# Mutations in a minibinder against a bacterial response regulatory domain

The target was a bacterial response regulatory domain-containing protein, possibly represented by a single domain. Its binding site comprised two helical segments and adjoining loops, with tryptophans, charged side chains and a glycine-rich stretch.

Target sequence: MPIVADANRPAVLRVLVYSSDSDTRRQVTMALGKHPHPDLPPFEYLEVATAPVVIEQLDAGGIDLVILDGEAAPTGGLGLAKQLKDEIASCPPILVLTARADDAWLANWSRAEAAVSHPIDPFRLTEAVTGLLRRPAA

Starting binder sequence: MKVTRELLRRLRELLGPALDDAVRELDEYLDEITLDSLERFVVDMVRNYARDLLPEEEREEFRRLSPREQAEAIDRVAEAYRRAFRALARQ

Predicted starting complex, target first:
Amino acid sequence: MPIVADANRPAVLRVLVYSSDSDTRRQVTMALGKHPHPDLPPFEYLEVATAPVVIEQLDAGGIDLVILDGEAAPTGGLGLAKQLKDEIASCPPILVLTARADDAWLANWSRAEAAVSHPIDPFRLTEAVTGLLRRPAA
Amino acid sequence: MKVTRELLRRLRELLGPALDDAVRELDEYLDEITLDSLERFVVDMVRNYARDLLPEEEREEFRRLSPREQAEAIDRVAEAYRRAFRALARQ
Repeated sequence: MPIVADANRPAVLRVLVYSSDSDTRRQVTMALGKHPHPDLPPFEYLEVATAPVVIEQLDAGGIDLVILDGEAAPTGGLGLAKQLKDEIASCPPILVLTARADDAWLANWSRAEAAVSHPIDPFRLTEAVTGLLRRPAA
Repeated sequence: MKVTRELLRRLRELLGPALDDAVRELDEYLDEITLDSLERFVVDMVRNYARDLLPEEEREEFRRLSPREQAEAIDRVAEAYRRAFRALARQ
């Protein structure tokens, strides 16, 4: 099981969604929905509009996935991903939303675990997210 | 136009010491970088490092701005660097 199947299974997965654009945040939450895969717990979303709050939330812990909009302003999600990977000791998986498909190298540079380009395709986003969260334990 | 090590060197000179390490890391991605994607990298990095790219005398004024005014200042810095990068890339 990518997530433990025993009594320690979390009741929800907490997914932080960062963008300065509320339409982008809504597209992400609508695309994934409450229960994007039957093998995963339901998702609880934390929508964040500013980078300092992203950092505060990750420092506090309890986030299972971070989705960062690379097109966000004033702080873009790619540089923020790099910062989080450098500074957060137990950084959760990061998925970045890139401006174009040919920005995959930028996501790799930032050390994000996955990337999906705008415009958000619900199928591709769901596959990328569930792929990250269903990974077997090492 | 293909991104070269020479362009990356000139980009390091443009962006200065605060971003030198970030740009040096791009050497391993040379075969994947397009000019358009490098421009997006420049804009993203300038936004993240905007305070460090401001002259020292302007940093205190920046701190006093409201969050909205700070975002507008960051936009102006990012646009200035985007134009400088485009001029550099035409060379």

Helices 2 and 3 of the 91-residue binder met target W105 and W109, while helices 3 and 5 reached target P74. Each mutant was made from, and compared with, the best design so far, termed the incumbent. All structures, gains, losses and neutral outcomes were computed rather than measured.

## Y29L/R47E

Binder Y29 lay against target W105, N108 and W109 and hydrogen-bonded to the W109 backbone, while binder R47 touched target P74. The predicted effect was strongly negative. No reliable binding pose emerged, so the loss of the aromatic ring and the charge reversal both remained possible causes.

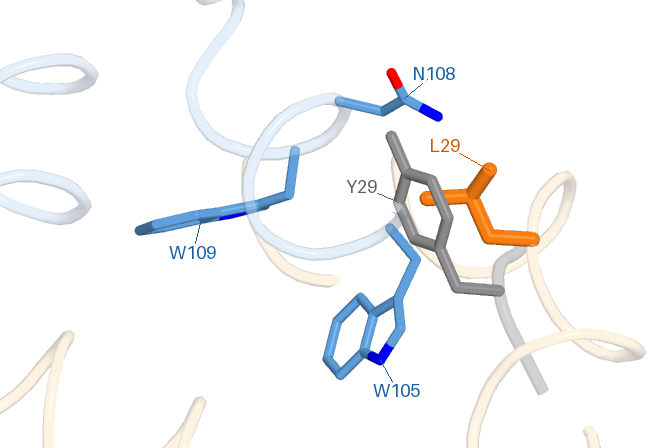
Y29L with target W105, N108 and W109 (old side chain gray, new orange, target residues blue). These views use one predicted model apiece and draw its polar contacts as dashes; the description keeps to bonds found in a majority of the models.

## R51E/V77L

Neither binder R51 in helix 3 nor V77 in helix 5 touched the target consistently. The mutant scored above the incumbent and replaced it. The new residues also lacked steady contacts, leaving the gain unexplained, although altered charge or packing within the binder may have contributed.

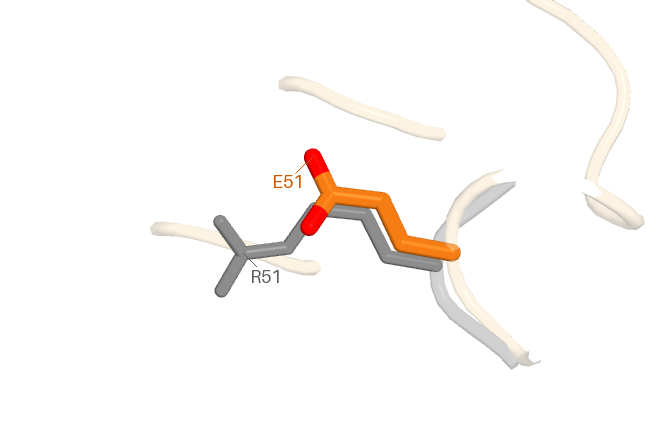
R51E, with no target residue near enough to draw.

## I33V/D44S

Binder loop residue I33 rested on target W105; D44, in binder helix 3, touched target L78 and hydrogen-bonded to the G79 backbone. The pair was expected to reduce affinity greatly. V33 still met W105 and S44 kept the backbone bond, but the L78 contact disappeared, as did the bond from binder T34 to target D102. Shorter side chains and the missing carboxylate may have loosened the fit.

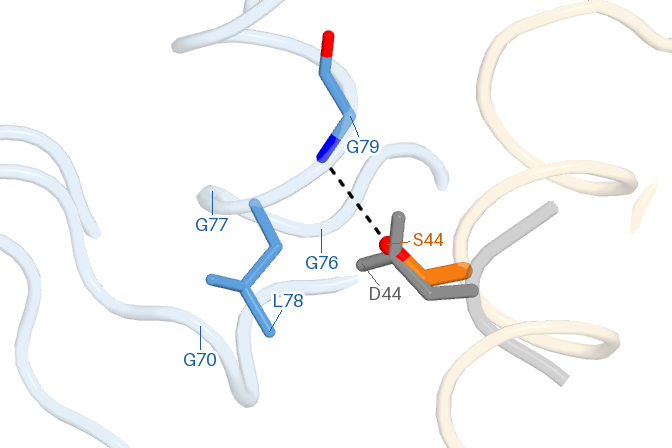
D44S with target G70, G76, G77, L78 and G79.

## D44L/A71F

Binder D44, at target L78 and G79, was mutated along with helix 5 residue A71, which touched target P74. The modelled interface deteriorated sharply. L44 met target G76 and L78 but lacked the G79 bond, and F71 contacted target A73. Despite new hydrogen bonds to target W109, binder T34 lost its D102 bond and R47 left P74. Greater hydrophobic bulk may have shifted the binder.

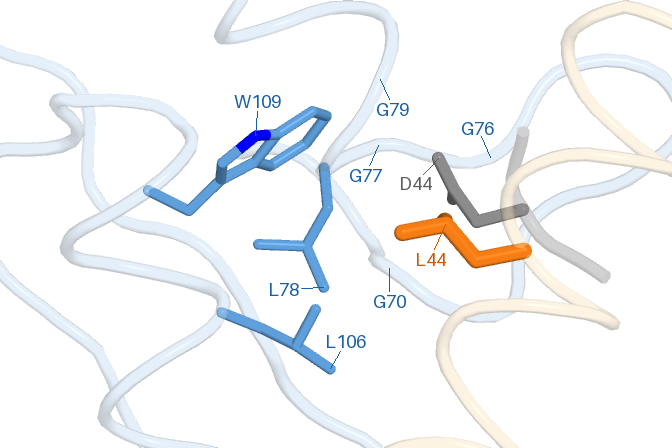
D44L with target residues including G76, L78 and G79.

## F41W/A71L

F41, in binder helix 3, sat against target W105, L106 and W109, and binder A71 against target P74. This mutant scored far below the incumbent. Both larger residues kept their partners, but binder T34 lost its bond to target D102 and D44 its contact with target L78, suggesting that the extra volume displaced neighbouring regions.

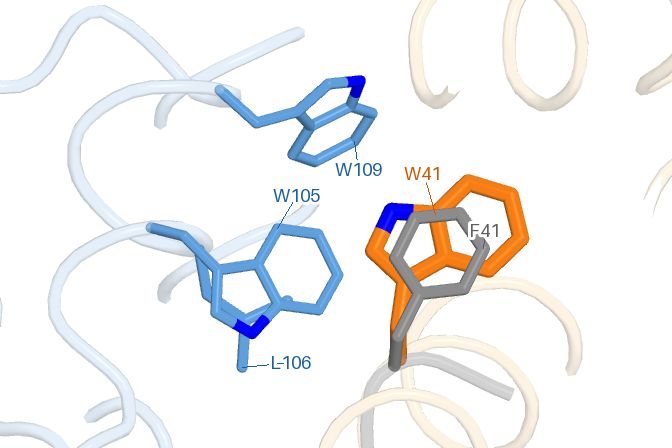
F41W with target W105, L106 and W109.

## M45Q/N48H

In binder helix 3, M45 contacted target W109 and N48 contacted target G79. These mutations were expected to enhance affinity, and both were carried forward. Q45 stayed on W109, while H48 retained G79 and added packing and a hydrogen bond with target Q83. The polar imidazole ring plausibly extended the interface, although neither mutation was tested alone.

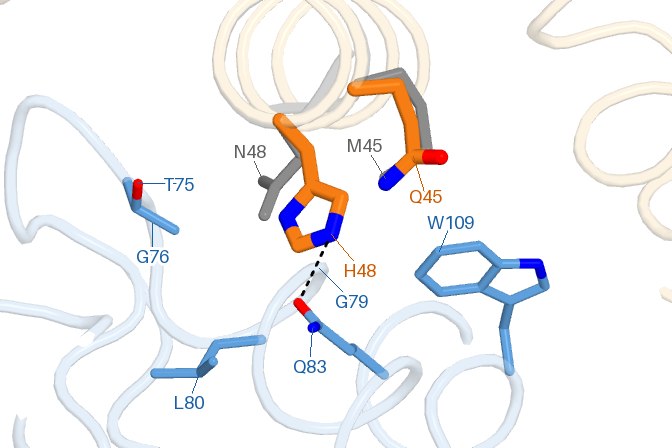
M45Q/N48H with target residues including G79, Q83 and W109.

## Q45M/H48Q

Binder Q45, on target W109, reverted to methionine, and H48, on target G79 and Q83, became glutamine. The predicted effect was large and negative. M45 touched W109; Q48 touched G79 and hydrogen-bonded to target Q83 and the L80 backbone, but no longer packed against Q83. Hydrogen bonding alone apparently could not replace what the Q45/H48 pair provided.

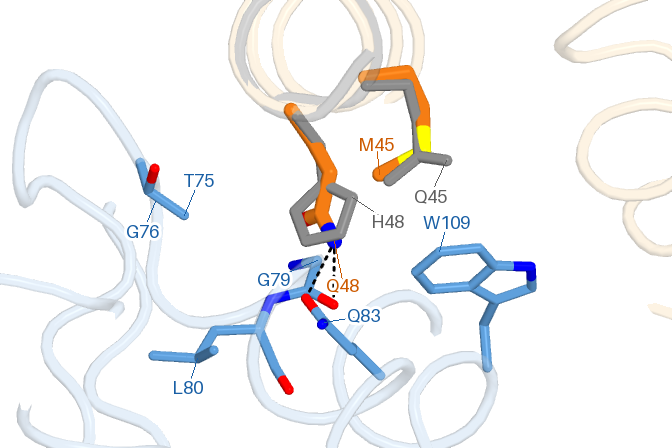
Q45M/H48Q with target residues including G79, L80, Q83 and W109.

## D44E/I74L

Binder D44 engaged target L78 and G79, while I74, in binder helix 5, lay on target P74. The mutant scored far below the incumbent. E44 kept both interactions and reached target G76, and binder A22 and L26 gained contacts with target W109, but L74 only grazed P74. Side-chain length and branching may therefore have mattered even where chemistry was conserved.

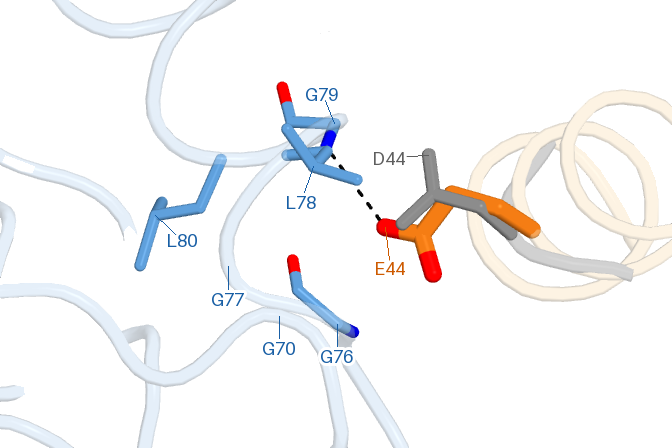
D44E with target residues including G76, L78 and G79.

## I33M/D44K

Binder I33 touched target W105, and D44 bonded to the target G79 backbone beside L78. A large reduction in affinity was expected. M33 remained on W105, while K44 kept L78 but exchanged the G79 bond for one to the target G70 backbone and a salt bridge with E71. Binder D36 gained a salt bridge to target R100, but T34 and H48 lost their hydrogen bonds, suggesting a costly rearrangement.

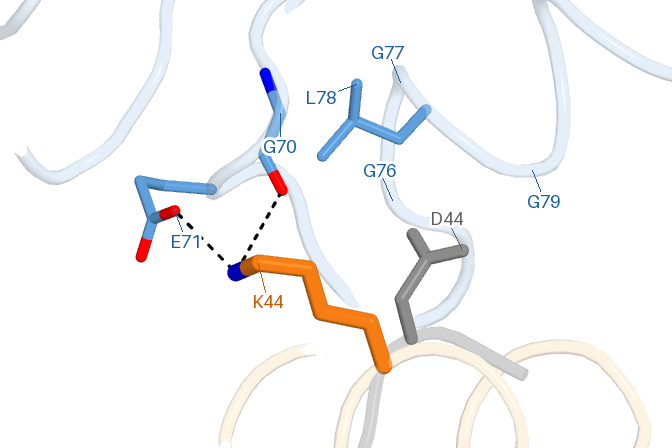
D44K with target residues including G70, E71, L78 and G79.

## E32L/T34Q

Binder E32, in helix 2, leaned on target W105, and the nearby loop residue T34 hydrogen-bonded to target D102. The modelled interface deteriorated markedly. L32 kept W105, but Q34 only brushed D102 and W105. Among other shifts, binder S37 switched its hydrogen bond from target W105 to D103, and R40 lost its salt bridge with target D102. The changes probably unsettled this polar network.

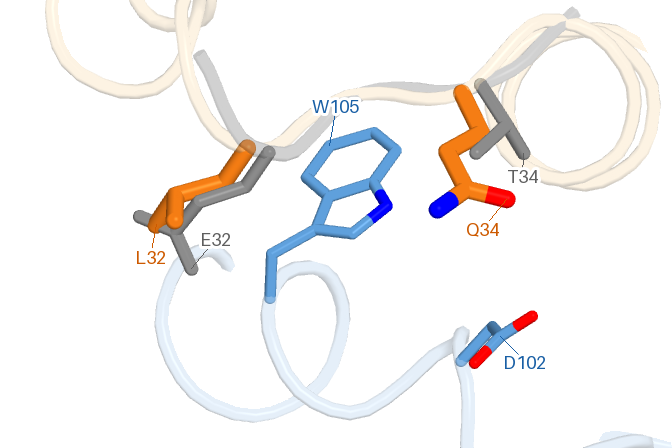
E32L/T34Q with target D102 and W105.

## I33V/H48R

Binder I33 contacted target W105, while H48 contacted target G79 and hydrogen-bonded to Q83. The predicted effect was negative. V33 retained W105, and R48 lay against target G79 and K82 without engaging Q83. Losing that bond and placing a positive charge beside lysine may have hurt, though valine could also have contributed.

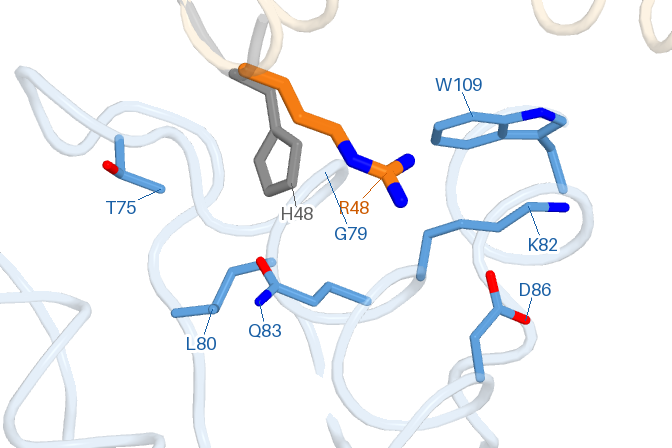
H48R with target residues including G79, K82 and Q83.

## E32A/R47L

Binder E32 rested on target W105, and helix 3 residue R47 both touched target P74 and hydrogen-bonded to its backbone. The mutant was expected to be a much weaker binder. A32 still reached W105, but L47 merely skimmed target A72, P74 and G76. Binder A71 also left P74, although L26 gained target W109. Leucine's side chain cannot donate a hydrogen bond, which may have loosened the hold on this loop.

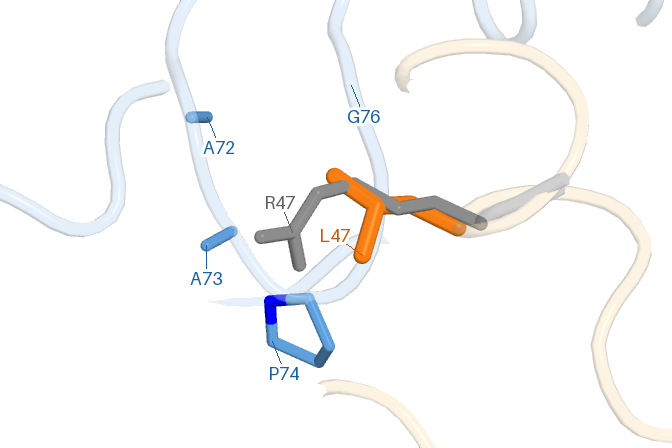
R47L with target A72, A73, P74 and G76.

## T34N/S37Y

Binder T34 hydrogen-bonded to target D102, and S37, in helix 3, to target W105. The pair scored far below the incumbent. The binder could not be placed with confidence; one possibility was that tyrosine overfilled the space that serine had occupied against W105.

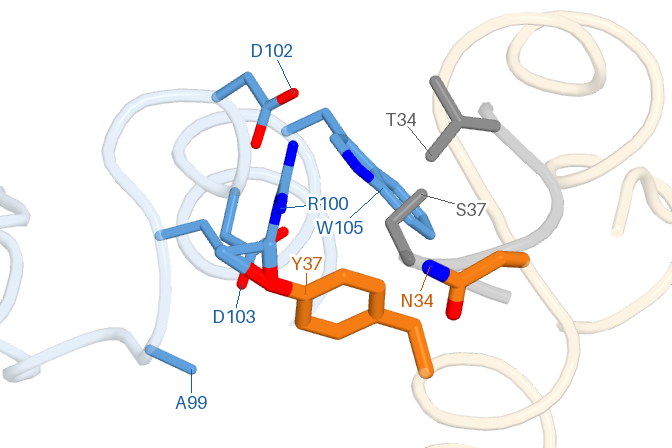
T34N/S37Y with target A99, R100, D102, D103 and W105.

## E25R/A71T

E25, in binder helix 2, formed a salt bridge with target K82 and a hydrogen bond with W109; binder A71 touched target P74. The predicted effect was roughly neutral, and the incumbent was retained. R25 made no lasting contact, while T71 stayed on P74. The glutamate's interactions seemed dispensable, unless threonine offset their loss.

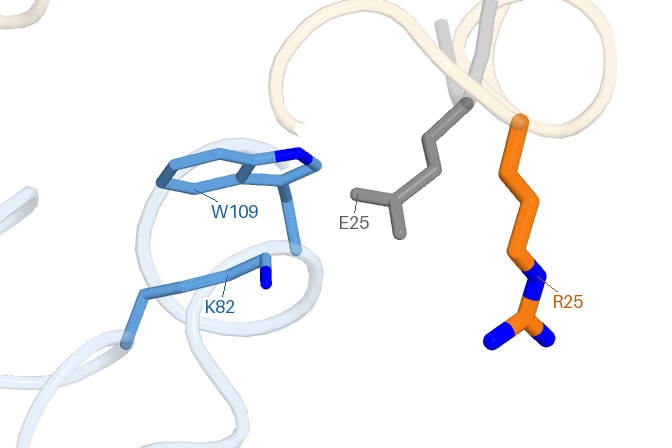
E25R with target K82 and W109.

## Y29W/I33Y

Binder Y29 spanned target W105, N108 and W109, and I33 also met W105. These mutations were expected to reduce affinity substantially. No dependable pose was obtained, so crowding of W105 by the two larger aromatics remained a conjecture.

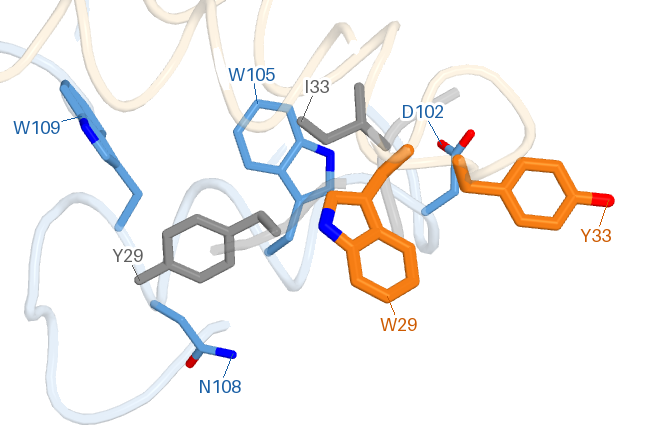
Y29W/I33Y superimposed on the incumbent's pose, with target D102, W105, N108 and W109.

## I33W/S37H

Binder I33 and S37 both lay against target W105, with serine adding a hydrogen bond. The mutant scored far below the incumbent. Its placement on the target was uncertain, again consistent with limited room for large rings around W105.

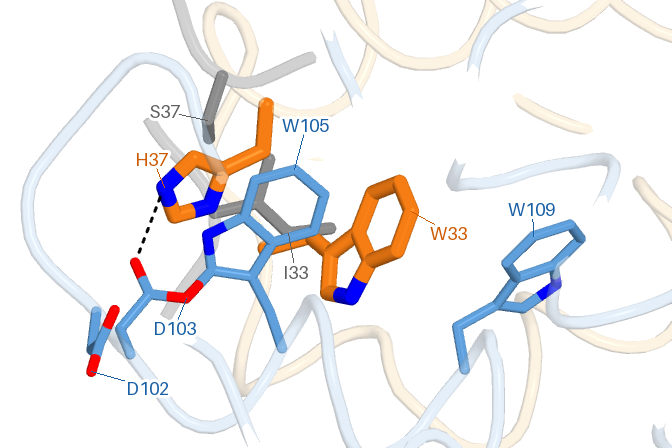
I33W/S37H with target D102, D103, W105 and W109.

## L26F/F41L

Binder L26, in helix 2, touched target W105, and F41 touched target W105, L106 and W109. The modelled interface deteriorated. F26 contacted W109 instead, and L41 kept its predecessor's partners, but binder T34 lost its bond to target D102 and R40 its packing against target D103. Relocating the aromatic ring may have changed how the binder sat.

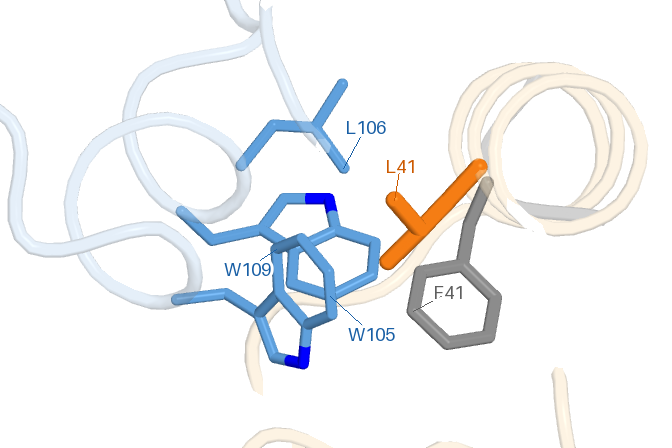
F41L with target W105, L106 and W109.

## R51E/V77L/M45Q/N48H and the target's preferences

The best design carried these four mutations and scored far above the starting binder, with a confidently predicted interface.

Final binder sequence: MKVTRELLRRLRELLGPALDDAVRELDEYLDEITLDSLERFVVDQVRHYAEDLLPEEEREEFRRLSPREQAEAIDRLAEAYRRAFRALARQ

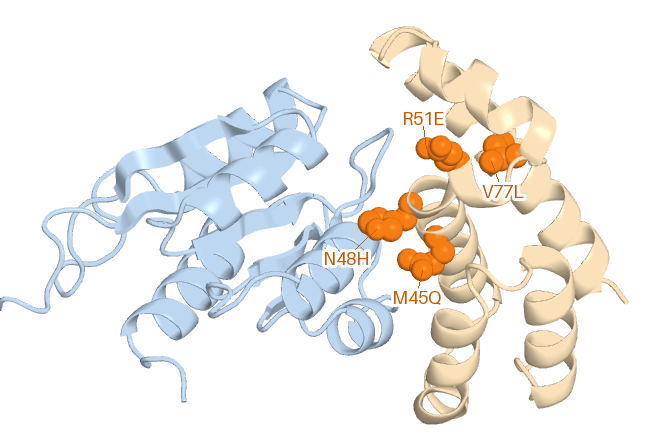
The final complex, with the target pale blue, the binder pale orange and side chains differing from the start as orange spheres.

Because mutations came in pairs, preferences at individual positions remained inferences. The predictions favored a close fit around target W105 and W109, provided by aromatic binder Y29 and F41, aliphatic L26 and I33, and the polar side chains of E32 and Q45. They also favored small hydroxyl residues at binder positions 34 and 37, beside R40 and its salt bridges to target D102 and D103.

Along the target's glycine-rich stretch, the favored binder residues were a short carboxylate at 44 for the G79 backbone, arginine at 47 and compact or branched residues at 71 and 74 for P74, and histidine at 48 for Q83. Binder E51 and L77 were favored together away from the interface, and position 25 appeared tolerant. The predictions argued against adding bulk around target W105, replacing binder D44, or acquiring new contacts at the expense of the existing polar network.